Target, the RNA chaperone Hfq from Bacillus: MGRNVMELQTKILDEIMNSKKEIELILVNGFRMKGTIEGHDKFSIVFKSNGNQQMIFKHAISTIVR

Starting antibody Fv, with heavy (H:) and light (L:) chains each numbered sequentially: VH: QVQLQESGAGLVKPSETLSLTCGVAGGSISRYFWSWIRQPPGKGLEWIGEIYGSDNIFYNPSLKSRVTISVDTSKSQFSLKLSSVTAADTAVYYCARGGGEGISSSAFDYWGQGTLVTVSS VL: DIQMTQSPSILSASVGDRVTITCRASQSIFDMLAWYQQKPGKAPTLVIYDASKLASGVPSRFSGTESGTEFTLTISSLQPDDFATYYCQQGRLVPFTFGQGTKLEIK

Modelled complex:
Amino acid sequence: MGRNVMELQTKILDEIMNSKKEIELILVNGFRMKGTIEGHDKFSIVFKSNGNQQMIFKHAISTIVR
Amino acid sequence: QVQLQESGAGLVKPSETLSLTCGVAGGSISRYFWSWIRQPPGKGLEWIGEIYGSDNIFYNPSLKSRVTISVDTSKSQFSLKLSSVTAADTAVYYCARGGGEGISSSAFDYWGQGTLVTVSS
Amino acid sequence: DIQMTQSPSILSASVGDRVTITCRASQSIFDMLAWYQQKPGKAPTLVIYDASKLASGVPSRFSGTESGTEFTLTISSLQPDDFATYYCQQGRLVPFTFGQGTKLEIK
């Protein structure tokens, strides 16, 4: 059984979170956000931007630019 | 070190399709957002749309029914098609790169030289 | 859509002057504001990104600041090469939008 998208996605999110680097998040509605990933689970990420933490559902994310 | 060059017909008849290609030299086309931006003679700038990879596309809503942007990674090119043109579509058309590392993806750090497309009445 | 309003539309100045161009966003864009310089017959070139960060190769006499939804581009001592049209651009939300431009002319 090959690796699925969830395993790769989790690995990438862990790498981003552990790097503590500011990244760009592009939402499906075209918003750009700059911030850090503070946590994630199966369906969402916790994103810190401009001093505020938000839970963002993964289906609302178009692109993560590292 | 990144260079962008627009190419395509400079004269298009009303109601036909404007078609441009941007050649990208000196960088990986798959790693950045790529935009088309236009400027009517003597006027300001209008963002047309952007593409990342082959499927992450955003269009200006004012144009979305008429615009198609695509990428050919094997040729290191991305393209613009704008259908049903009128005299209002006469402009200099630029291709541009959205950000490199350390620059926001929505800031355009490299631009092509621009190509004038005239829609003849 | 986020509207960008630039002022003034035309600015006449002399070499050596300190000049300031203002851009206002119709809603919050945080620091996602770029400034471009465009000379006649040429493509725009990036001057400032993220409201205040100098693009590569841009002289240090250029600077940008932000306060809420108001953004400024300042040239501390105007040089002959700086006479051009300047555009601000918001990068927060598609469609990305530009100010109408400020033409900086020799007095």

All structures and mutation effects were inferred from computational predictions, not measured.

## Trial 1: L:Arg92

Mutating L:arginine 92 to tryptophan in CDR-L3 greatly reduced predicted binding relative to the starting sequence. The arginine had rested against Hfq Phe31 and formed a backbone-to-backbone hydrogen bond with Hfq Arg32. The mutant could not be placed reliably, but a bulky, rigid indole may fit poorly where the two backbones meet.

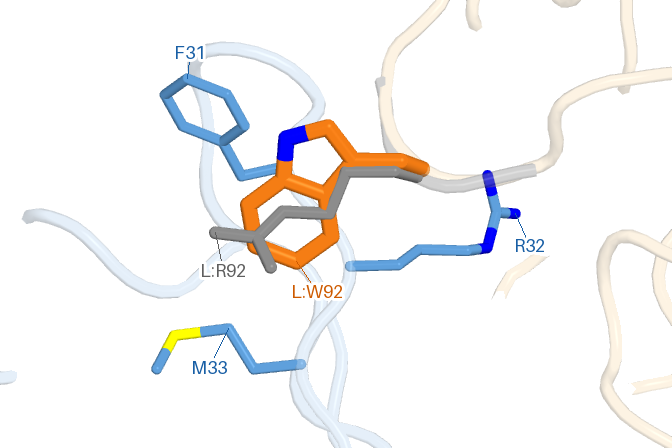
L:arginine 92 to tryptophan beside Hfq Phe31, Arg32 and Met33, with the old side chain gray, the new one orange and target residues blue. Throughout, dashed lines are the polar contacts of just the one model drawn; the discussion ignores those that don't recur across predictions.

## Trial 2: L:Phe96

Changing L:phenylalanine 96 to glutamine in CDR-L3 reduced predicted binding. The phenyl ring had lain against Hfq Arg32, and the mutant's position was uncertain. Aromatic rings pair well with arginine, and a flexible amide was probably a poor substitute.

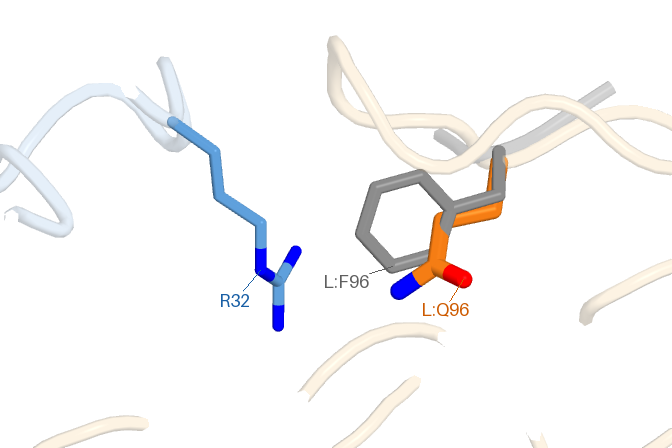
L:phenylalanine 96 to glutamine, with Hfq Arg32.

## Trial 3: H:Phe58 and H:Ser106

Together, H:phenylalanine 58 to leucine (CDR-H2) and H:serine 106 to aspartate (CDR-H3) reduced predicted binding. H:Phe58 had covered Hfq Ile26, Val28 and Gly30, while H:Ser106 had only grazed Hfq Arg32. No dependable complex emerged. Poorer coverage of the nonpolar patch or the added charge could have been responsible.

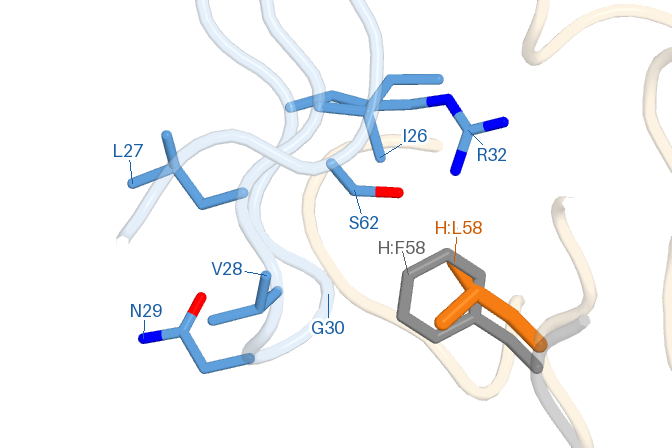
H:phenylalanine 58 to leucine, near Hfq Ile26, Val28 and Gly30.

## Trial 4: H:Phe33 and H:Asn56

With H:phenylalanine 33 to valine (CDR-H1) and H:asparagine 56 to histidine (CDR-H2), predicted binding was essentially unchanged. The smaller valine gave up the ring's packing against Hfq Ile26 and Thr63, only brushing Hfq Ile26 and Arg32. The histidine formed hydrogen bonds with Hfq Ser62 and Thr63, which the asparagine had scarcely reached. Loss and gain may have cancelled, and the starting design remained the parent sequence.

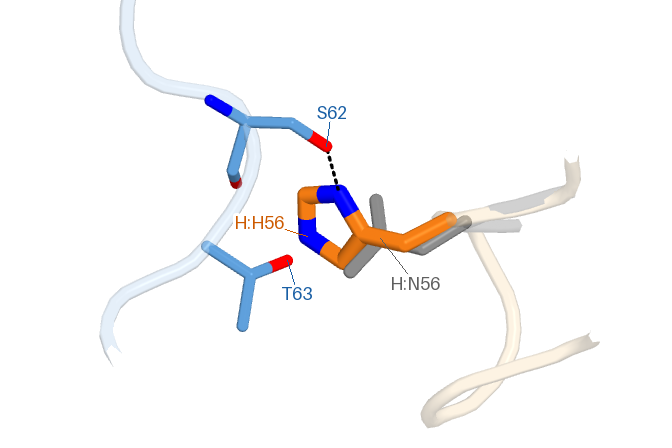
H:asparagine 56 to histidine, with Hfq Ser62 and Thr63.

## Trial 5: L:Met32

Mutating L:methionine 32 to phenylalanine in CDR-L1 improved predicted binding. Both side chains lay against Hfq Arg32, Met33 and Lys34, so the gain involved no new partner. A flat, rigid ring may have covered this stretch of strand better than flexible methionine. The variant became the parent sequence.

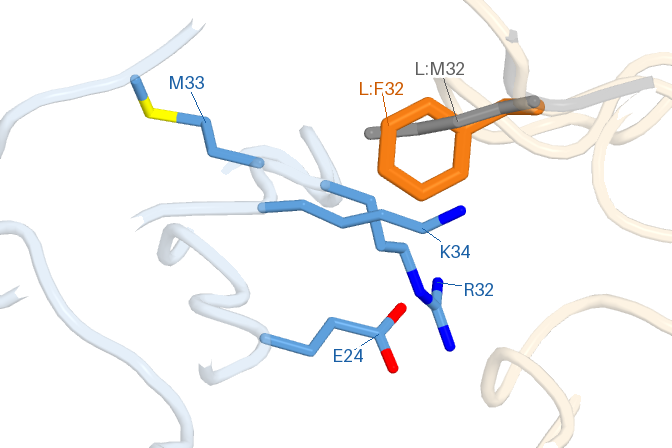
L:methionine 32 to phenylalanine, beside Hfq Glu24, Arg32, Met33 and Lys34.

## Trial 6: H:Tyr52

The CDR-H2 mutation of H:tyrosine 52 to phenylalanine left predicted binding about the same. Either ring sat against Hfq Thr63, suggesting that the hydroxyl contributed little. The tyrosine was retained.

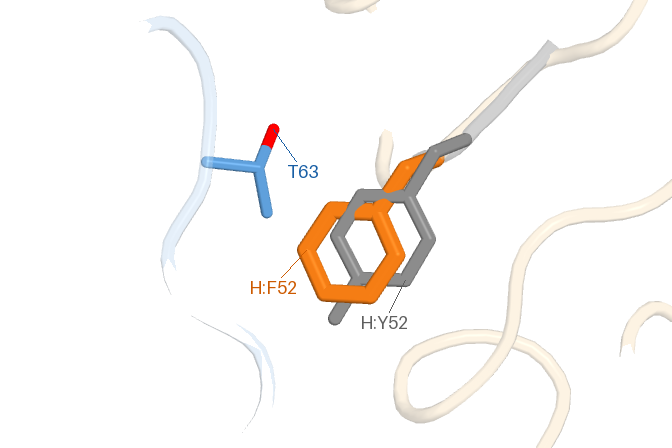
H:tyrosine 52 to phenylalanine, with Hfq Thr63.

## Trial 7: H:Ser104

Changing H:serine 104 to arginine in CDR-H3 reduced predicted binding. The serine had been in marginal contact with Hfq Glu24 and Lys34. The mutant docked differently, with the arginine just reaching Hfq Val28, Asn29 and Gly30. A long, positive side chain may have been hard to accommodate near Hfq Lys34 in the original arrangement.

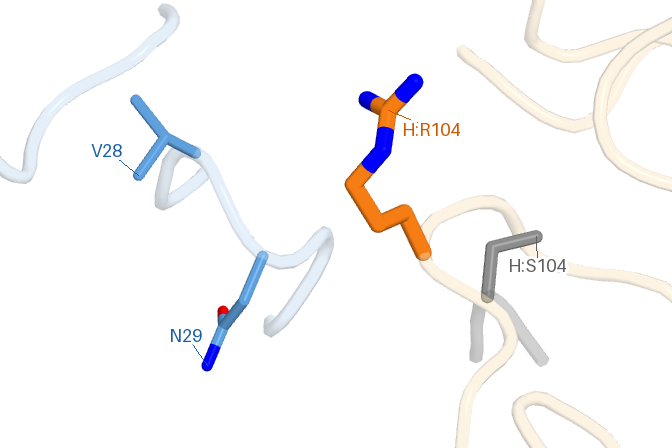
H:serine 104 to arginine near Hfq Val28 and Asn29, with the old binder superimposed on the new pose.

## Trial 8: L:Leu93

After mutation of L:leucine 93 to aspartate in CDR-L3, predicted binding was sharply reduced. The leucine had made a hydrophobic contact with Hfq Phe31. Although the mutant gave no trustworthy structure, a plausible cause was the cost of stripping water from a carboxylate beside that ring.

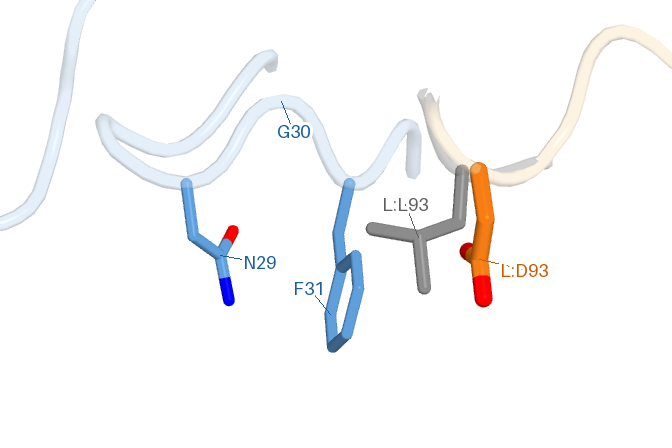
L:leucine 93 to aspartate, with Hfq Asn29, Gly30 and Phe31.

## Trial 9: L:Arg92

Changing L:arginine 92 to glutamine in CDR-L3 improved predicted binding. Glutamine preserved both the contact with Hfq Phe31 and the backbone hydrogen bond with Hfq Arg32, while a hydrogen bond from H:Asn56 to Hfq Ser62 disappeared. These contacts did not explain the gain, though removing a positive charge near Hfq Arg32 and Lys34 may have helped. The mutation joined L:Phe32 in the parent sequence.

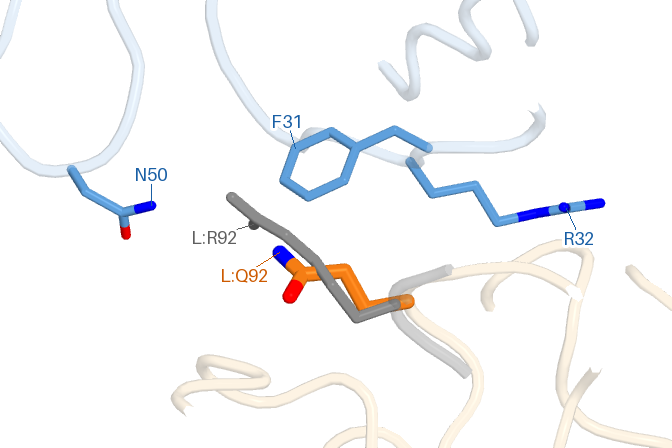
L:arginine 92 to glutamine, near Hfq Phe31, Arg32 and Asn50.

## Trial 10: H:Arg31

Mutating H:arginine 31 to glycine in CDR-H1 made no appreciable difference to predicted binding. Neither residue engaged the target consistently, which probably explained why a whole side chain was dispensable. The mutation was not carried forward.

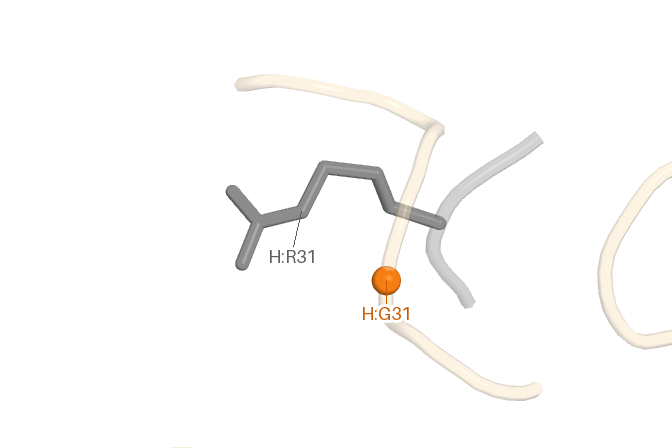
H:arginine 31 to glycine, with no Hfq residue close enough to be drawn.

## Trial 11: L:Phe30 and L:Phe32

Two CDR-L1 mutations, L:phenylalanine 30 to aspartate and L:phenylalanine 32 to tyrosine, together improved predicted binding. L:Asp30 replaced ring packing against Hfq Asn50 with a hydrogen bond, a natural match for an amide. L:Tyr32 stayed against Hfq Arg32, Met33 and Lys34 and added both packing and a hydrogen bond with Hfq Glu24.

Elsewhere, L:Gln92 gained a hydrogen bond to the backbone of Hfq Arg32, and H:Phe33 lost its packing with Hfq Thr63. The new polar contacts probably helped, but neither mutation could be credited alone. Both entered the parent sequence.

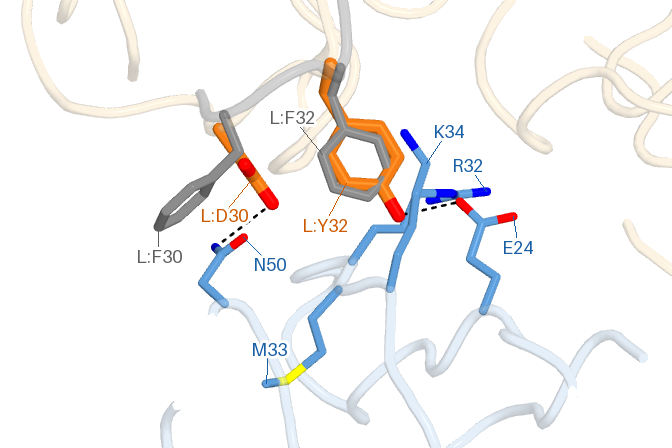
L:phenylalanine 30 to aspartate and L:phenylalanine 32 to tyrosine, with Hfq Glu24, Arg32, Met33, Lys34 and Asn50.

## Trial 12: H:Ser105

The CDR-H3 mutation of H:serine 105 to tyrosine greatly reduced predicted binding. The serine hydroxyl had formed hydrogen bonds with both Hfq Glu24 and Arg32. Tyrosine lost these, keeping the backbone bond to Hfq Glu24 and leaning on Hfq Glu24 and Val65. Neighbouring H:Ser106 also lost its packing with Hfq Arg32. The ring apparently could not replace a small hydroxyl bridging two charged residues.

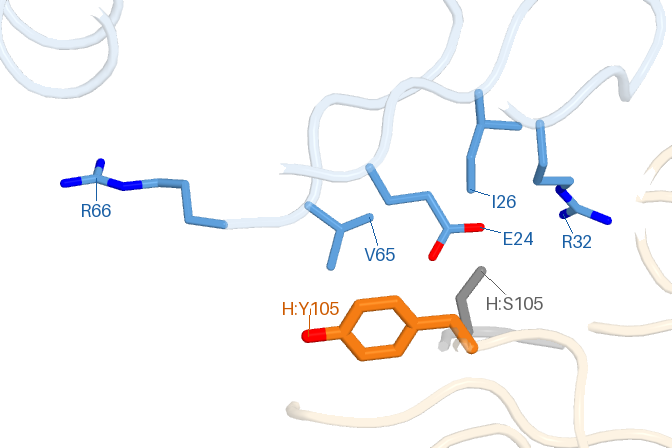
H:serine 105 to tyrosine, near Hfq Glu24, Ile26, Arg32 and Val65.

## Trial 13: L:Asp31

With L:aspartate 31 to tryptophan in CDR-L1, predicted binding was reduced. A salt bridge to Hfq Lys34 gave way to simple packing, and L:Tyr32 no longer rested on that lysine. The site appeared to prefer a complementary charge to a large aromatic surface.

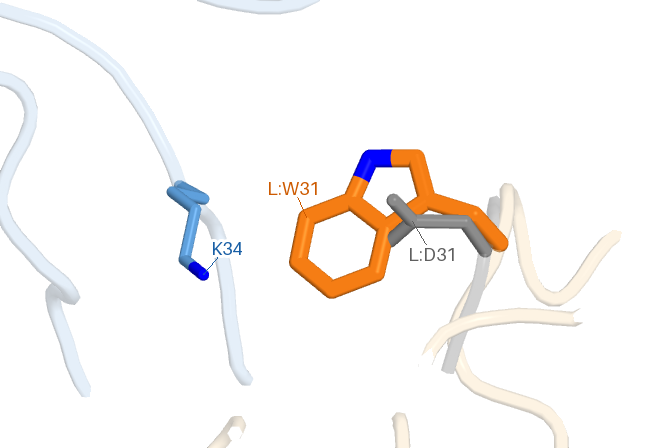
L:aspartate 31 to tryptophan, with Hfq Lys34.

## Trial 14: H:Ser106 and L:Phe96

Combining H:serine 106 to glutamate (CDR-H3) with L:phenylalanine 96 to aspartate (CDR-L3) reduced predicted binding severely. Both original residues had pressed against Hfq Arg32, and the mutant had no reliable placement. Although acids can pair with arginine, this one already had a salt bridge to H:Glu50. Loss of the ring, crowding of negative charges or both may have been responsible.

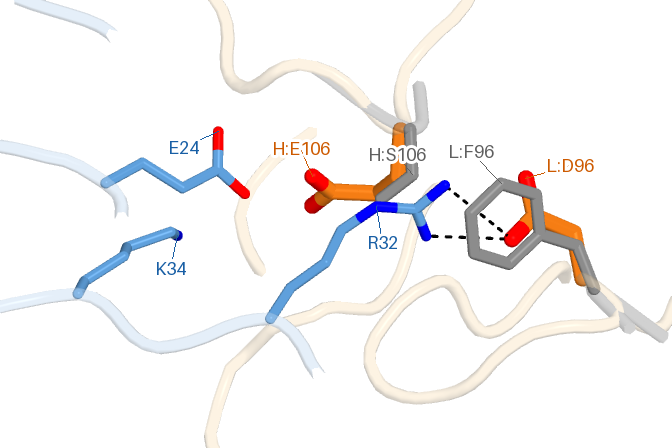
H:serine 106 to glutamate and L:phenylalanine 96 to aspartate, with Hfq Glu24, Arg32 and Lys34.

## Trial 15: H:Ser105 and L:Asp30

When H:serine 105 to alanine (CDR-H3) was paired with L:aspartate 30 to asparagine (CDR-L1), predicted binding was greatly reduced. Alanine kept the backbone bond to Hfq Glu24 but had no hydroxyl to bridge Hfq Glu24 and Arg32, and H:Ser106 lost its packing with Hfq Arg32. L:Asn30 only skimmed Hfq Asn50, without the aspartate's hydrogen bond. The missing hydroxyl echoed trial 12, although the two mutations' effects could not be separated.

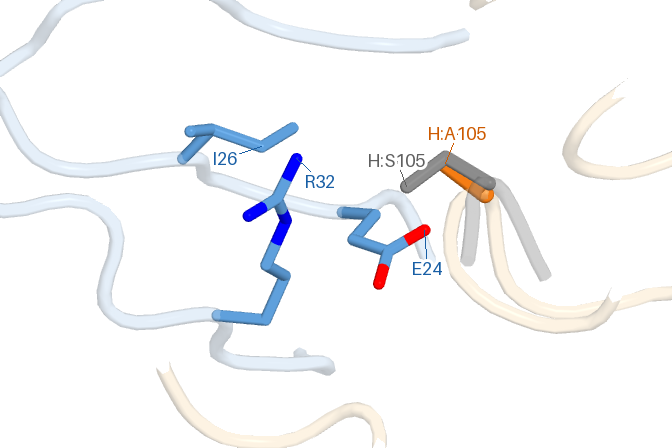
H:serine 105 to alanine, beside Hfq Glu24, Ile26 and Arg32.

## Trial 16: H:Ser105 and L:Tyr32

Pairing H:serine 105 to alanine (CDR-H3) with L:tyrosine 32 to tryptophan (CDR-L1) strongly reduced predicted binding. Tryptophan covered the same target residues as tyrosine but made no hydrogen bond to Hfq Glu24, and alanine again kept only its backbone bond. Packing alone seemed insufficient here, though each mutation's share of the loss was unknown.

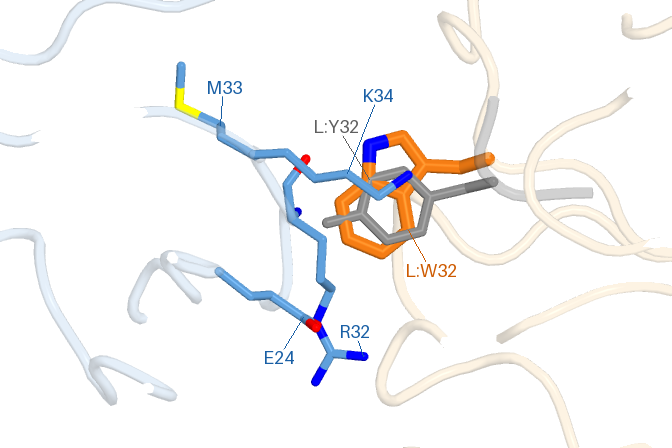
L:tyrosine 32 to tryptophan, with Hfq Glu24, Arg32, Met33 and Lys34.

## Trial 17: L:Gln92

Changing L:glutamine 92 to valine in CDR-L3 left predicted binding effectively unchanged. Valine maintained the contact with Hfq Phe31 and the backbone pairing with Hfq Arg32. The glutamine's side-chain hydrogen bond was lost, as was packing between L:Tyr32 and Hfq Met33, suggesting that neither was essential. The parent sequence kept glutamine.

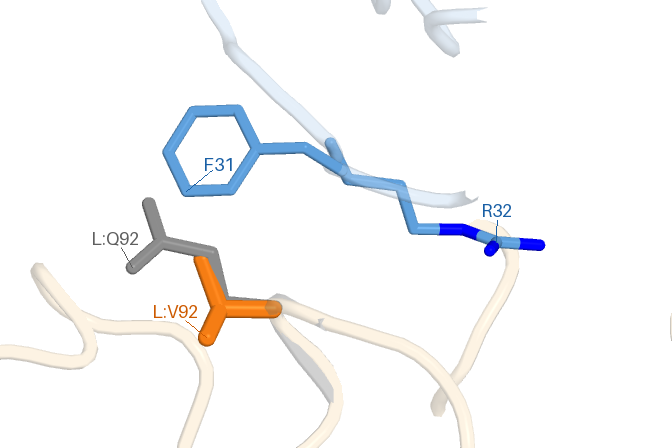
L:glutamine 92 to valine, beside Hfq Phe31 and Arg32.

## Trial 18: H:Ser104

After mutation of H:serine 104 to glycine in CDR-H3, predicted binding was about the same. Glancing contact with Hfq Glu24 persisted, that with Hfq Lys34 vanished, and H:Ser106 lost its packing with Hfq Arg32. Taken with trial 7, this suggested that small size mattered more here than the hydroxyl. The mutation was not adopted.

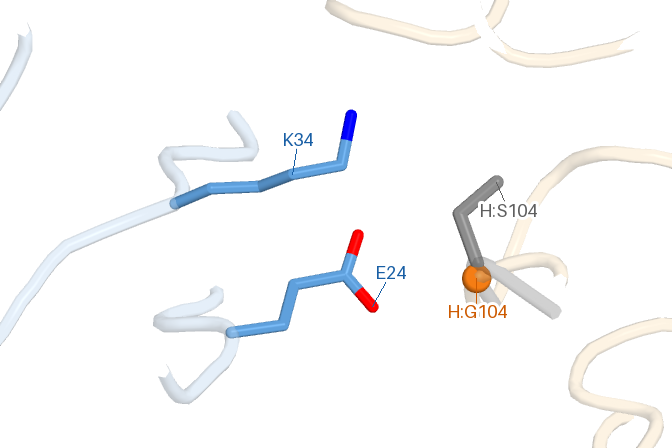
H:serine 104 to glycine, with Hfq Glu24 and Lys34.

## Final design

The best design overall was the variant from trial 11: VH: QVQLQESGAGLVKPSETLSLTCGVAGGSISRYFWSWIRQPPGKGLEWIGEIYGSDNIFYNPSLKSRVTISVDTSKSQFSLKLSSVTAADTAVYYCARGGGEGISSSAFDYWGQGTLVTVSS VL: DIQMTQSPSILSASVGDRVTITCRASQSIDDYLAWYQQKPGKAPTLVIYDASKLASGVPSRFSGTESGTEFTLTISSLQPDDFATYYCQQGQLVPFTFGQGTKLEIK

It differed from the start at L:Asp30, L:Tyr32 and L:Gln92, and its predicted binding was greatly improved, with a confidently modelled interface.

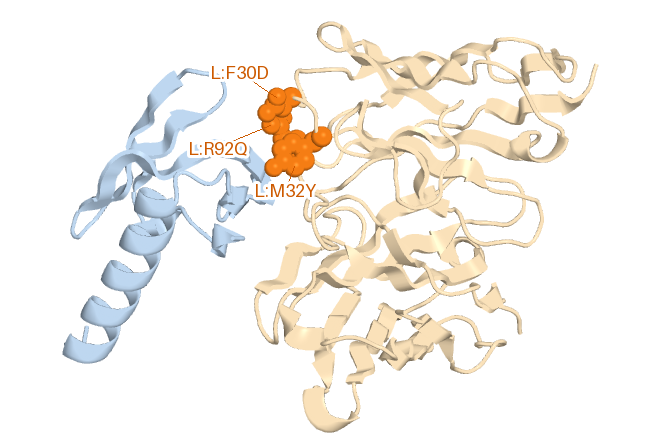
The final complex, with Hfq pale blue, the binder pale orange and side chains that differ from the start as orange spheres.

## What the predictions favored

The predictions favored specific polar contacts with the charged strand residues Hfq Glu24, Arg32 and Lys34, supported by aromatic packing. H:Ser105 bridged the first two with its small hydroxyl, L:Phe96 lay against the arginine, and L:Asp31 paired with the lysine. L:32 preferred phenylalanine to methionine, and tyrosine there did better still in combination with L:Asp30. Salt bridges from H:Glu50 to Hfq Arg32 and from L:Asp50 to Hfq Lys34 completed the network but were not varied.

Around Hfq Phe31, the predictions favored hydrophobic L:Leu93 and a neutral, modestly sized residue at L:92, either glutamine or valine. H:Phe33 and H:Phe58 covered Hfq Ile26, although neither was mutated alone.

The changes to avoid, according to the predictions, were tryptophan at L:31 or L:92, arginine at H:104, an acid at L:93, polar replacements for L:Phe96 and loss of the serine at H:105. Acids at H:106 were also suspect, but appeared only alongside other mutations.